# Design review: a minibinder against a Sophophora TsetseEP domain-containing protein

The target is a TsetseEP domain-containing protein from Sophophora, and the sequence used here may represent a single domain of it.

Target sequence: MNLALGTLLLLSFLWVETESRRTWSKQGPLYESTKQLIAGESFRAEQLWNDTHQAIYAYAEQLQQAKDTLDTQQQQVSERLENFFDHQNTVEWGACFKQHEREVARFNRQLIDTYSVCRQSLDTVMEHFEQEVVQEASFLNVAAQRIADLSQSCQVWQLKQSNFNHAGVLLCTVAGIGGINQRLASSLELCWDILLELSLEEQNTAGSSPSCSAYYLLKMQFDEIFAEIKSCVRE

The binding site is mostly helical and draws on two stretches of the target. One runs from P29 to E41 and includes L30, S33 and L37. The other begins with the loop residues F164 and N165 and continues along a helix from H166 to Q182, presenting the nonpolar side chains of A167, L170, L171 and V174.

Starting binder sequence: MSKFKKMTKDELIEALLNLMHKIAISKDGQSKESMEAILRLALLVNKIYAGDGDEIDLSDDDYDEIDELFEEFGNR

Predicted starting complex, target first:
């Protein structure tokens, strides 16, 4: 009898505690589902920012590499010129060097001007890219936090209250996510359109474009001048 | 018979919340039509949540509205 009565009392406590947890759980699923929606959308916005930021960094690195290539090419031709000028102080080369002095000076000015124009063009593209893309990307950077902030600004904790009208909280949350995502989509489209445009312009301004791939022409012109002077010396 | 009448309370709330989210992130999600649909879905969720225990307190008209909203917005 005492064992049966104790068992009935224990089952009664389990039933009461189970029923209380069911009521809390049913009020909890709406709150938990809404929190998970906010967290998922915030994570998605963070991933979109990370991908876009990675593309921005990749293009900035490509432009820097193009500038370094231009500097290396100019340095290589300038070093050939400098080695040539070192010969002007020798008896063997002095007269022949003076005979071609104006042609060498003209070439040196052309070399400097050509690479100066290409470098300035790359600097302009880089500055334009940073200014335009960074402005549109600034919303992408804060969008995830703005979505996460909806938990507080829409008072999502109120979904745990059994005696509260939940429709206002749900509308605030879901419409807020939608509004932020619509602006996200617009900013993404603008950023990637600009990245495409600059990719095409980079091909025109980097050392691979006709206007900035003058290295082989300038090197060939130098080699021709050098061969003329060398021929003069052998005479 | 509406397929939503066969759902548990939790299943129905999740289905309605998912439709609300789908409408909100759509191209026209900020339109008057879409915002009204989200509000109607939110009011249905609130009505379901006001019921006691596992019981769903929706009328046949409410289930007709759910069917209509899913037909109109569920394929966007």
């Amino acid at each position: 009898m005492n064992l049966a009565l104790g068992t009935l009392l224990l089952l009664s406590f389990l039933w009461v505690e189970t029923e209380s947890r069911r009521t809390w759980s049913k009020q909890g699923p709406l709150y938990e589902s809404t929190k998970q929606l906010i967290a998922g959308e915030s994570f998605r916005a963070e991933q979109l920012w990370n991908d876009t930021h990675q593309a921005i960094y990749a293009y900035a690195e490509q432009l820097q590499q193009a500038k370094d290539t231009l500097d290396t090419q100019q340095q290589q031709v300038s070093e050939r010129l400098e080695n040539f000028f070192d010969h002007q102080n020798t008896v063997e080369w002095g007269a022949c060097f003076k005979q071609h002095e104006r042609e060498v000076a003209r070439f040196n000015r052309q070399l400097i001007d050509t690479y100066s124009v290409c470098r300035q063009s790359l600097d302009t593209v880089m500055e334009h890219f940073e200014q335009e893309v960074v402005q549109e990307a600034s919303f992408l950077n804060v969008a995830a936090q703005r979505i996460a902030d909806l938990s507080q600004s829409c008072q999502v904790w109120q979904l745990k209250q059994s005696n509260f009208n939940h429709a206002g909280v749900l509308l605030c949350t879901v419409a807020g996510i939608g509004g932020i995502n619509q602006r996200l989509a617009s900013s993404l489209e603008l950023c990637w359109d600009i990245l495409l445009e600059l990719s095409l312009e980079e091909q025109n301004t980097a050392g691979s474009s006709p206007s900035c791939s003058a290295y082989y022409l300038l090197k060939m012109q130098f080699d021709e001048i050098f061969a003329e002077i060398k021929s003069c010396v052998r005479e | 018979m509406s397929k939503f009448k066969k759902m548990t309370k939790d299943e129905l709330i999740e289905a309605l919340l998912n439709l609300m989210h789908k409408i909100a992130i759509s191209k026209d999600g900020q339109s008057k039509e879409s915002m009204e649909a989200i509000l109607r879905l939110a009011l249905l969720v609130n009505k379901i949540y006001a019921g006691d225990g596992d019981e769903i307190d929706l009328s046949d008209d409410d289930y007709d509205e759910i069917d209509e909203l899913f037909e109109e917005f569920g394929n966007r």

This 76-residue binder meets the site with M20, H21 and A24 on helix 1, Q30 in a loop, and a face of helix 2 extending from M35 to Y49. All structures and binding outcomes here are computational estimates, and none has been measured. Each mutant is compared with the parent sequence, meaning the best design at that point.

## 1. Q30→M

Q30→M is computed to be unfavorable. In the parent sequence, this binder loop residue rests against target G179 and Q182. Methionine has a similar reach but lacks the polar amide, which may suit the neighboring target glutamine. The mutant cannot be placed reliably on the target, so the cause remains uncertain, and Q30 stays.

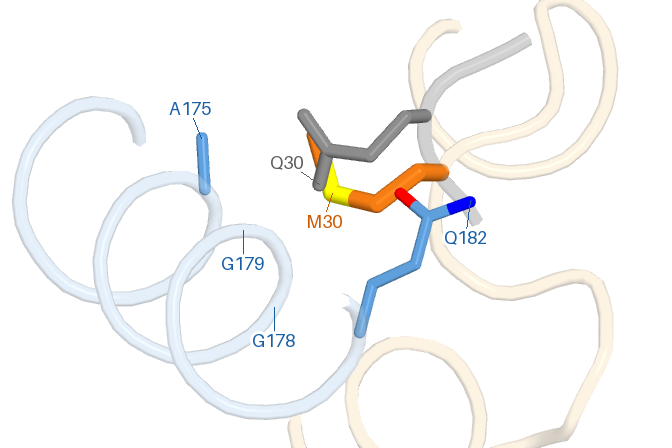
The Q30→M substitution, with the old side chain in gray, the new one in orange, and target A175, G178, G179 and Q182 in blue. These views use one predicted model apiece and draw its polar contacts as dashes; some don't hold up in repeat predictions, and the text doesn't count them.

## 2. Y49→L

With Y49→L, the binder is predicted to bind much more weakly. Y49 on helix 2 hydrogen-bonds to the backbone of target K26, Q27 and G28, and lies against K26, Q27, L30 and H166. No dependable bound structure emerges for the mutant. Leucine is shorter and has neither the aromatic ring nor the hydroxyl, so it plausibly gives up both packing and polar contacts. The tyrosine is retained.

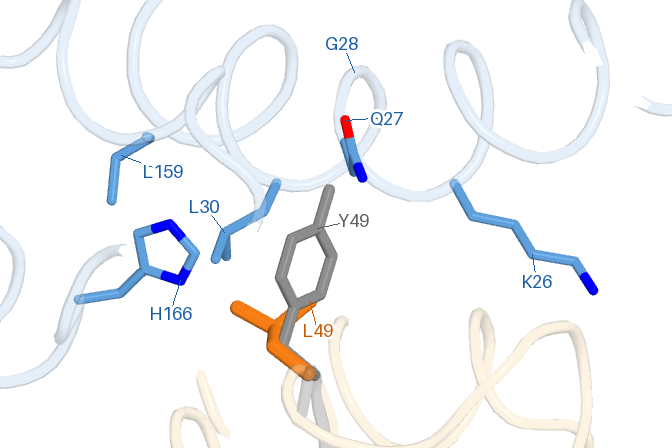
Y49→L, overlaid on the parent's pose, with target K26, Q27, G28, L30, L159 and H166.

## 3. N46→K

The N46→K mutant is far inferior by the score and is set aside. Binder N46, on helix 2, touches and hydrogen-bonds to target N165 and also bonds to the backbone of H166, where the target loop turns into a helix. The placement of the lysine mutant is uncertain. One possible explanation is that a long, positive side chain is a poor match for the start of a helix, where exposed backbone NH groups create a partial positive charge.

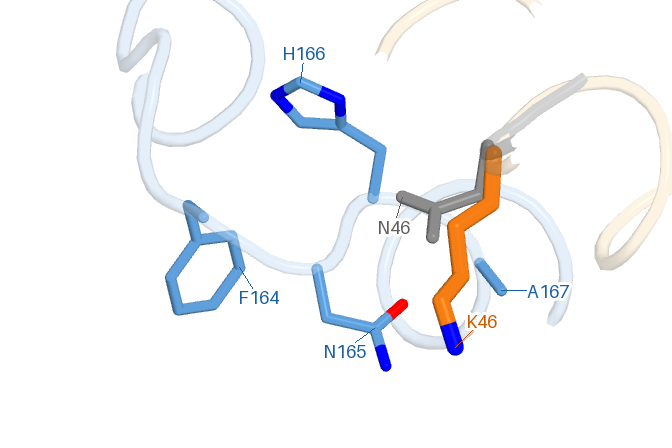
N46→K, overlaid on the parent's pose, beside target F164, N165, H166 and A167.

## 4. Q30→R

Weaker binding is predicted for Q30→R. Arginine brings extra length and a positive charge to the binder loop, where glutamine meets the uncharged target residues G179 and Q182. Neither offers a salt bridge in return, although without a trustworthy model of the mutant complex this is only a tentative explanation. The parent sequence is unchanged.

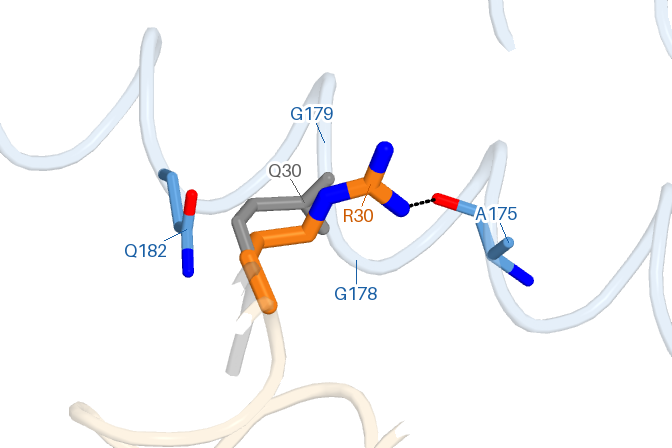
Q30→R near target A175, G178, G179 and Q182.

## 5. A24→V

A24→V is computed to be strongly unfavorable. The methyl group of A24, on binder helix 1, sits against target V174, while the valine mutant has no well-defined bound arrangement. Valine branches right next to the backbone, so it may crowd a spot where the helices approach closely, and it is also a poorer helix former. Alanine is kept.

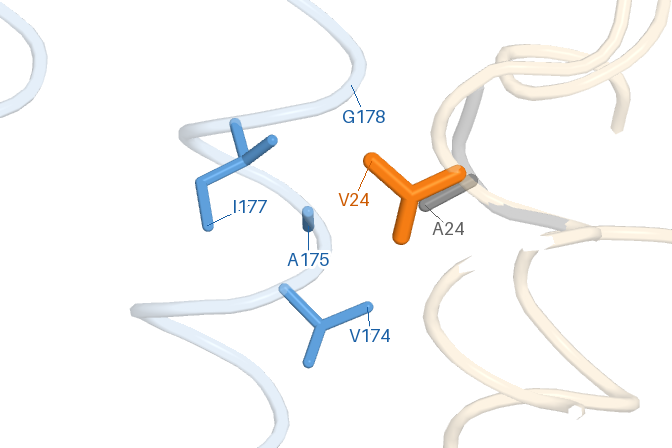
A24→V, overlaid on the parent's pose, with target V174, A175, I177 and G178.

## 6. E14→V

The E14→V mutant is predicted to bind much more tightly. E14, on binder helix 1, has no persistent contact with the target, and valine only grazes target S33. The more substantial changes are nearby, where binder I13 now meets target L30 and binder L17 meets target L37.

Valine's own contact seems too slight to account for so large a gain. More likely, removing a charged, strongly hydrated side chain lets this part of helix 1 settle against the target's leucines. E14→V becomes part of the parent sequence.

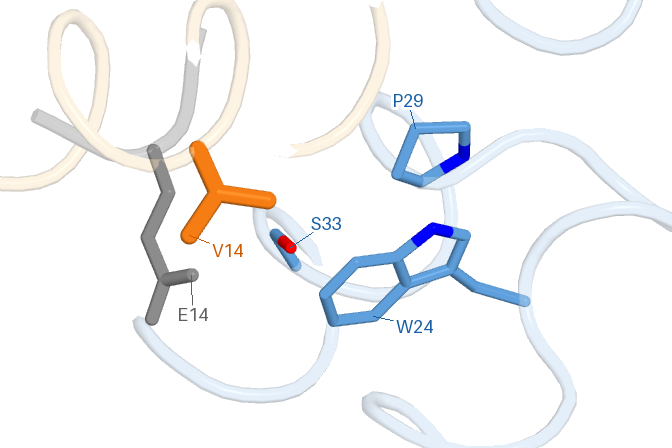
E14→V with target W24, P29 and S33.

## 7. N46→V

On the parent sequence carrying V14, N46→V is far inferior by the score. Here the binder's asparagine hydrogen-bonds to the backbone of target H166 and nestles against H166 and A167. The mutant yields no reliable complex. Valine's side chain cannot form that bond, and it may also press a rigid, nonpolar branch against polar backbone. N46 remains.

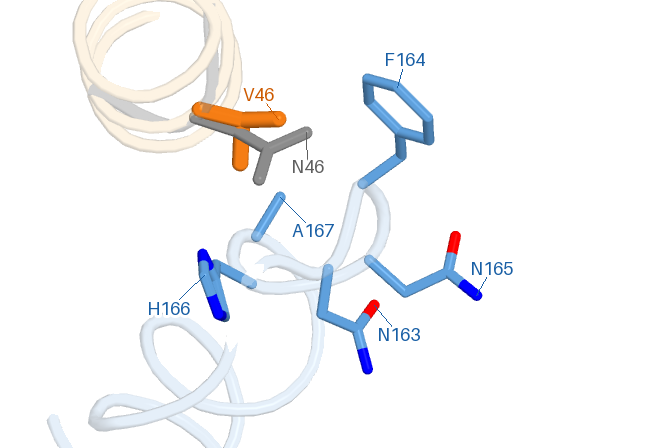
N46→V, overlaid on the parent's pose, with target N163, F164, N165, H166 and A167.

## 8. I13→A

I13→A is computed to be favorable. Alanine at this helix 1 position still touches target L30, as isoleucine does. Meanwhile binder V14 comes to rest against target P29 and S33, and binder L17 gains contact with target L30. The smaller side chain appears to make room for its neighbors to pack, and alanine's preference for helices may also help. The substitution is carried forward, so the parent sequence now holds both A13 and V14.

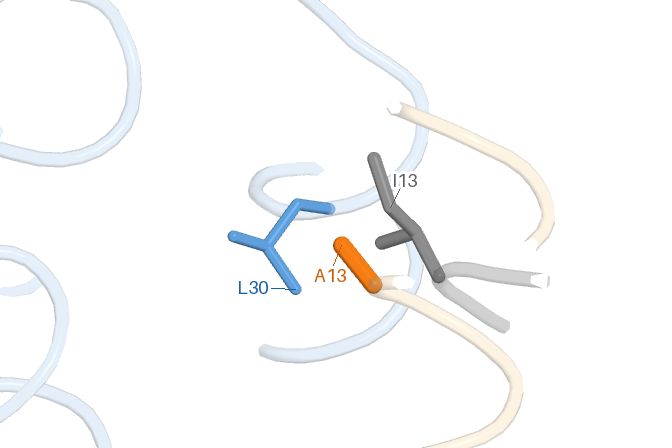
I13→A beside target L30.

## 9. H21→W

Predicted binding is about the same with H21→W. Histidine, on binder helix 1, lies against target L37 and E41 and hydrogen-bonds to E41. Tryptophan loses that bond but keeps the packing and extends it to target I38, T173, V174 and I177. Elsewhere, the backbone of binder I25 gains a hydrogen bond to target N181, while binder Y49 loses contact with target L30. These gains and losses may cancel, and the parent sequence keeps H21.

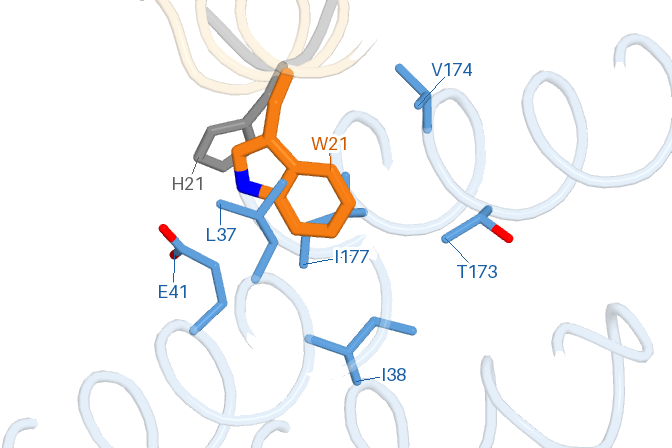
H21→W among target L37, I38, E41, T173, V174 and I177.

## 10. N46→D

N46→D is computed to be roughly neutral. In the current parent sequence, binder N46 hydrogen-bonds to the backbone of target F164, H166 and A167 and touches A167. Aspartate keeps the bonds to H166 and A167 and lies against both, but drops the bond to F164. Its similar shape and its ability to accept hydrogen bonds at the start of a helix probably make it an adequate stand-in. It is not adopted.

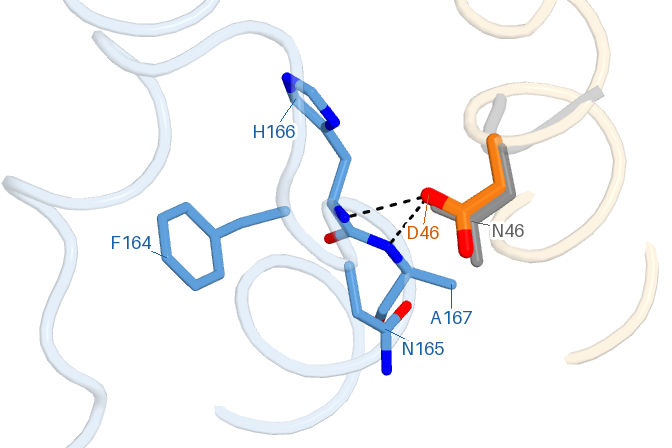
N46→D with target F164, N165, H166 and A167.

## 11. A24→S

The A24→S mutant is about level with the parent sequence by the score. Serine contacts target V174 just as alanine does. Together with the valine result, which comes from the starting sequence, this suggests that small size matters more than strict hydrophobicity at binder position 24. Alanine stays in place.

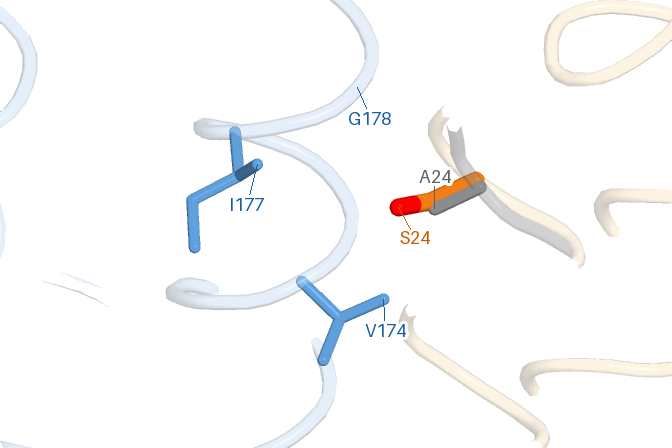
A24→S near target V174, I177 and G178.

## 12. N46→I

Much weaker binding is predicted for N46→I, which is not kept. The modelled binder sits differently on the target, with isoleucine against target L171 and V174 and without asparagine's backbone bonds to F164, H166 and A167. Like valine, isoleucine is nonpolar and branched at the β-carbon. Its new hydrophobic contacts may therefore reflect displacement from a spot that accommodates such a side chain poorly.

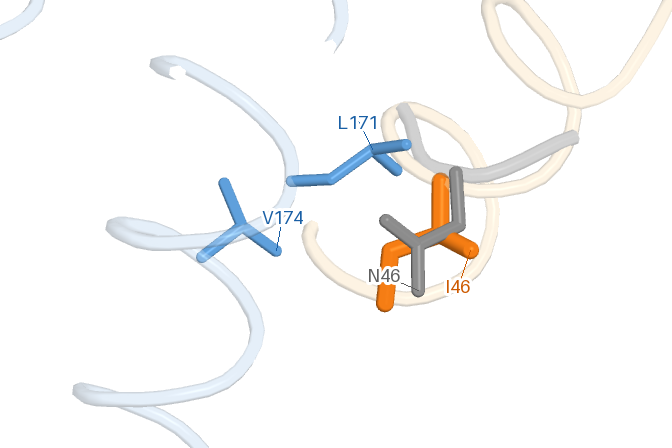
N46→I, with the parent overlaid on the mutant's pose, beside target L171 and V174.

## 13. N46→T

N46→T makes little difference to predicted binding. Of asparagine's backbone hydrogen bonds, threonine retains only the one to target A167. Threonine has nearly the shape of valine, with a hydroxyl in place of a methyl, so branching alone is unlikely to explain the valine and isoleucine results. The hydroxyl plausibly makes that shape acceptable beside the target backbone. The parent sequence retains asparagine.

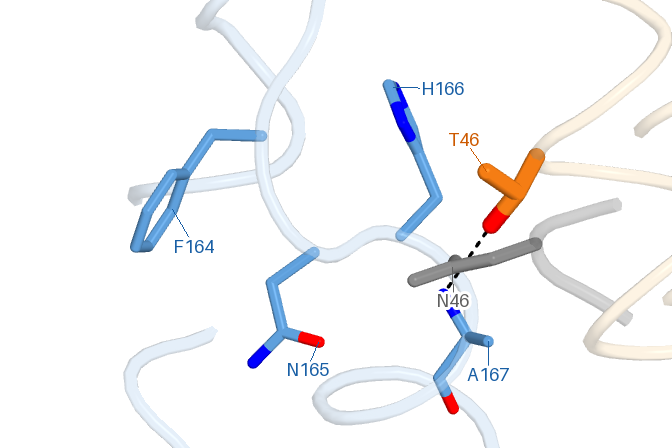
N46→T beside target F164, N165, H166 and A167.

## 14. N46→M

By the score, N46→M is comparable to the parent sequence, and it is not carried forward. Methionine touches target A167 but makes none of asparagine's hydrogen bonds, so those bonds appear dispensable in this background. Being flexible and unbranched, methionine may adjust where valine and isoleucine cannot, and it lacks lysine's positive charge. The lysine and valine mutants come from earlier parents, however, which limits the comparison.

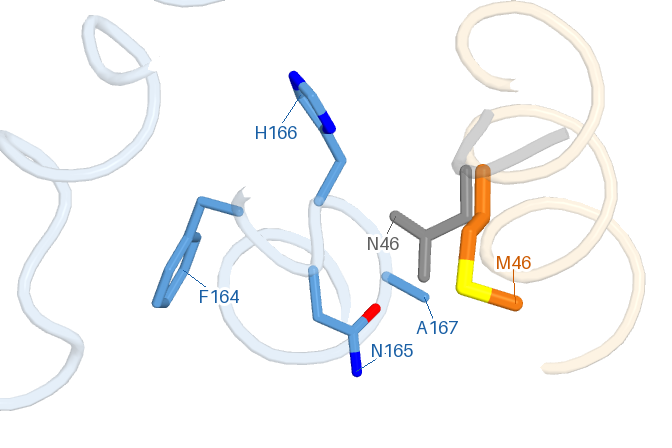
N46→M near target F164, N165, H166 and A167.

## 15. Q30→L

The Q30→L mutant is predicted to bind about as tightly as the parent sequence. Glutamine in the binder loop now touches only target Q182, whereas leucine also covers G178 and G179. The broader contact brings no clear benefit, and Q30 stays. The contacts do not explain why leucine is tolerated when methionine and arginine are not, though the different parent may play a part.

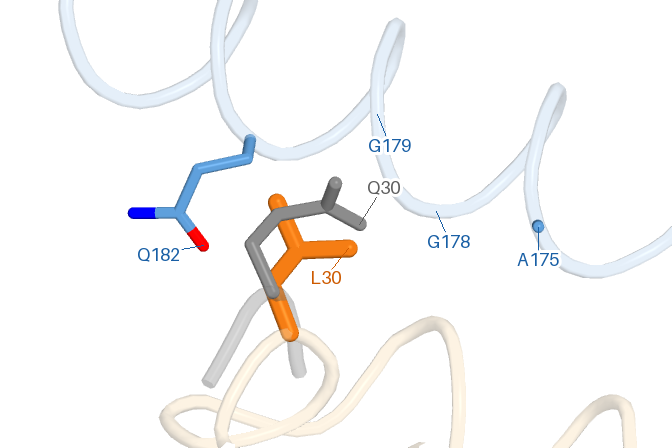
Q30→L with target A175, G178, G179 and Q182.

## 16. N46→S

N46→S leaves computed binding essentially unchanged. Serine keeps the hydrogen bond to the backbone of target A167, while giving up asparagine's packing there and its bonds to F164 and H166. As with threonine, a short hydroxyl-bearing side chain seems compatible with the start of this target helix. The parent sequence stands.

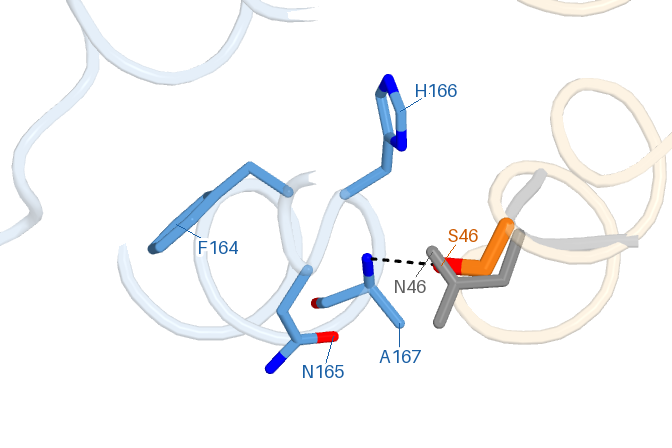
N46→S alongside target F164, N165, H166 and A167.

## The best design and what the target asks of a binder

The best design of the series carries I13→A and E14→V. It is predicted to bind much more tightly than the starting sequence, and its interface is modelled with confidence.

Final binder sequence: MSKFKKMTKDELAVALLNLMHKIAISKDGQSKESMEAILRLALLVNKIYAGDGDEIDLSDDDYDEIDELFEEFGNR

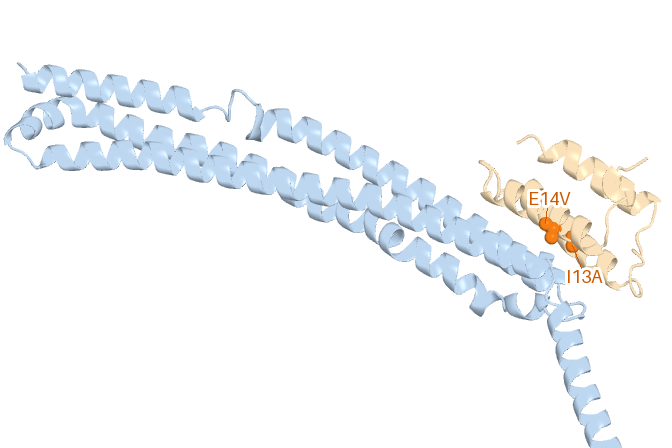
The whole final complex, with the target in pale blue, the binder in pale orange, and the substituted side chains A13 and V14 as orange spheres.

The predictions favor a largely nonpolar binder face that fits closely against both stretches of the site. On helix 1, this means a small residue at position 13 and an uncharged one such as valine at 14, with L17 lying across target L30, S33, T34 and L37. Binder M20, I38, A42 and V45 cover the patch formed by target A167, L170 and V174, although no mutant tests them. Binder position 21 accepts either histidine, with its hydrogen bond to target E41, or tryptophan, with its wider packing. Position 24 does best with a small side chain, alanine or serine, against target V174.

On helix 2, the predictions favor tyrosine at position 49. In the final model it lies against target L30 and H166 without its initial backbone hydrogen bonds, so its ring may be the more lasting contribution. Binder position 46 suits asparagine, and aspartate, serine, threonine or the flexible methionine do about as well. In the binder loop, glutamine is sufficient at position 30 and leucine is tolerated.

The choices to avoid, at least in the backgrounds examined, are isoleucine at binder position 13, glutamate at 14, valine at 24, methionine or arginine at 30, leucine at 49, and lysine or a nonpolar β-branched residue at 46. Overall, the predictions favor letting helix 1 pack closely near target P29 and L30 over adding contacts through larger or more hydrophobic side chains elsewhere.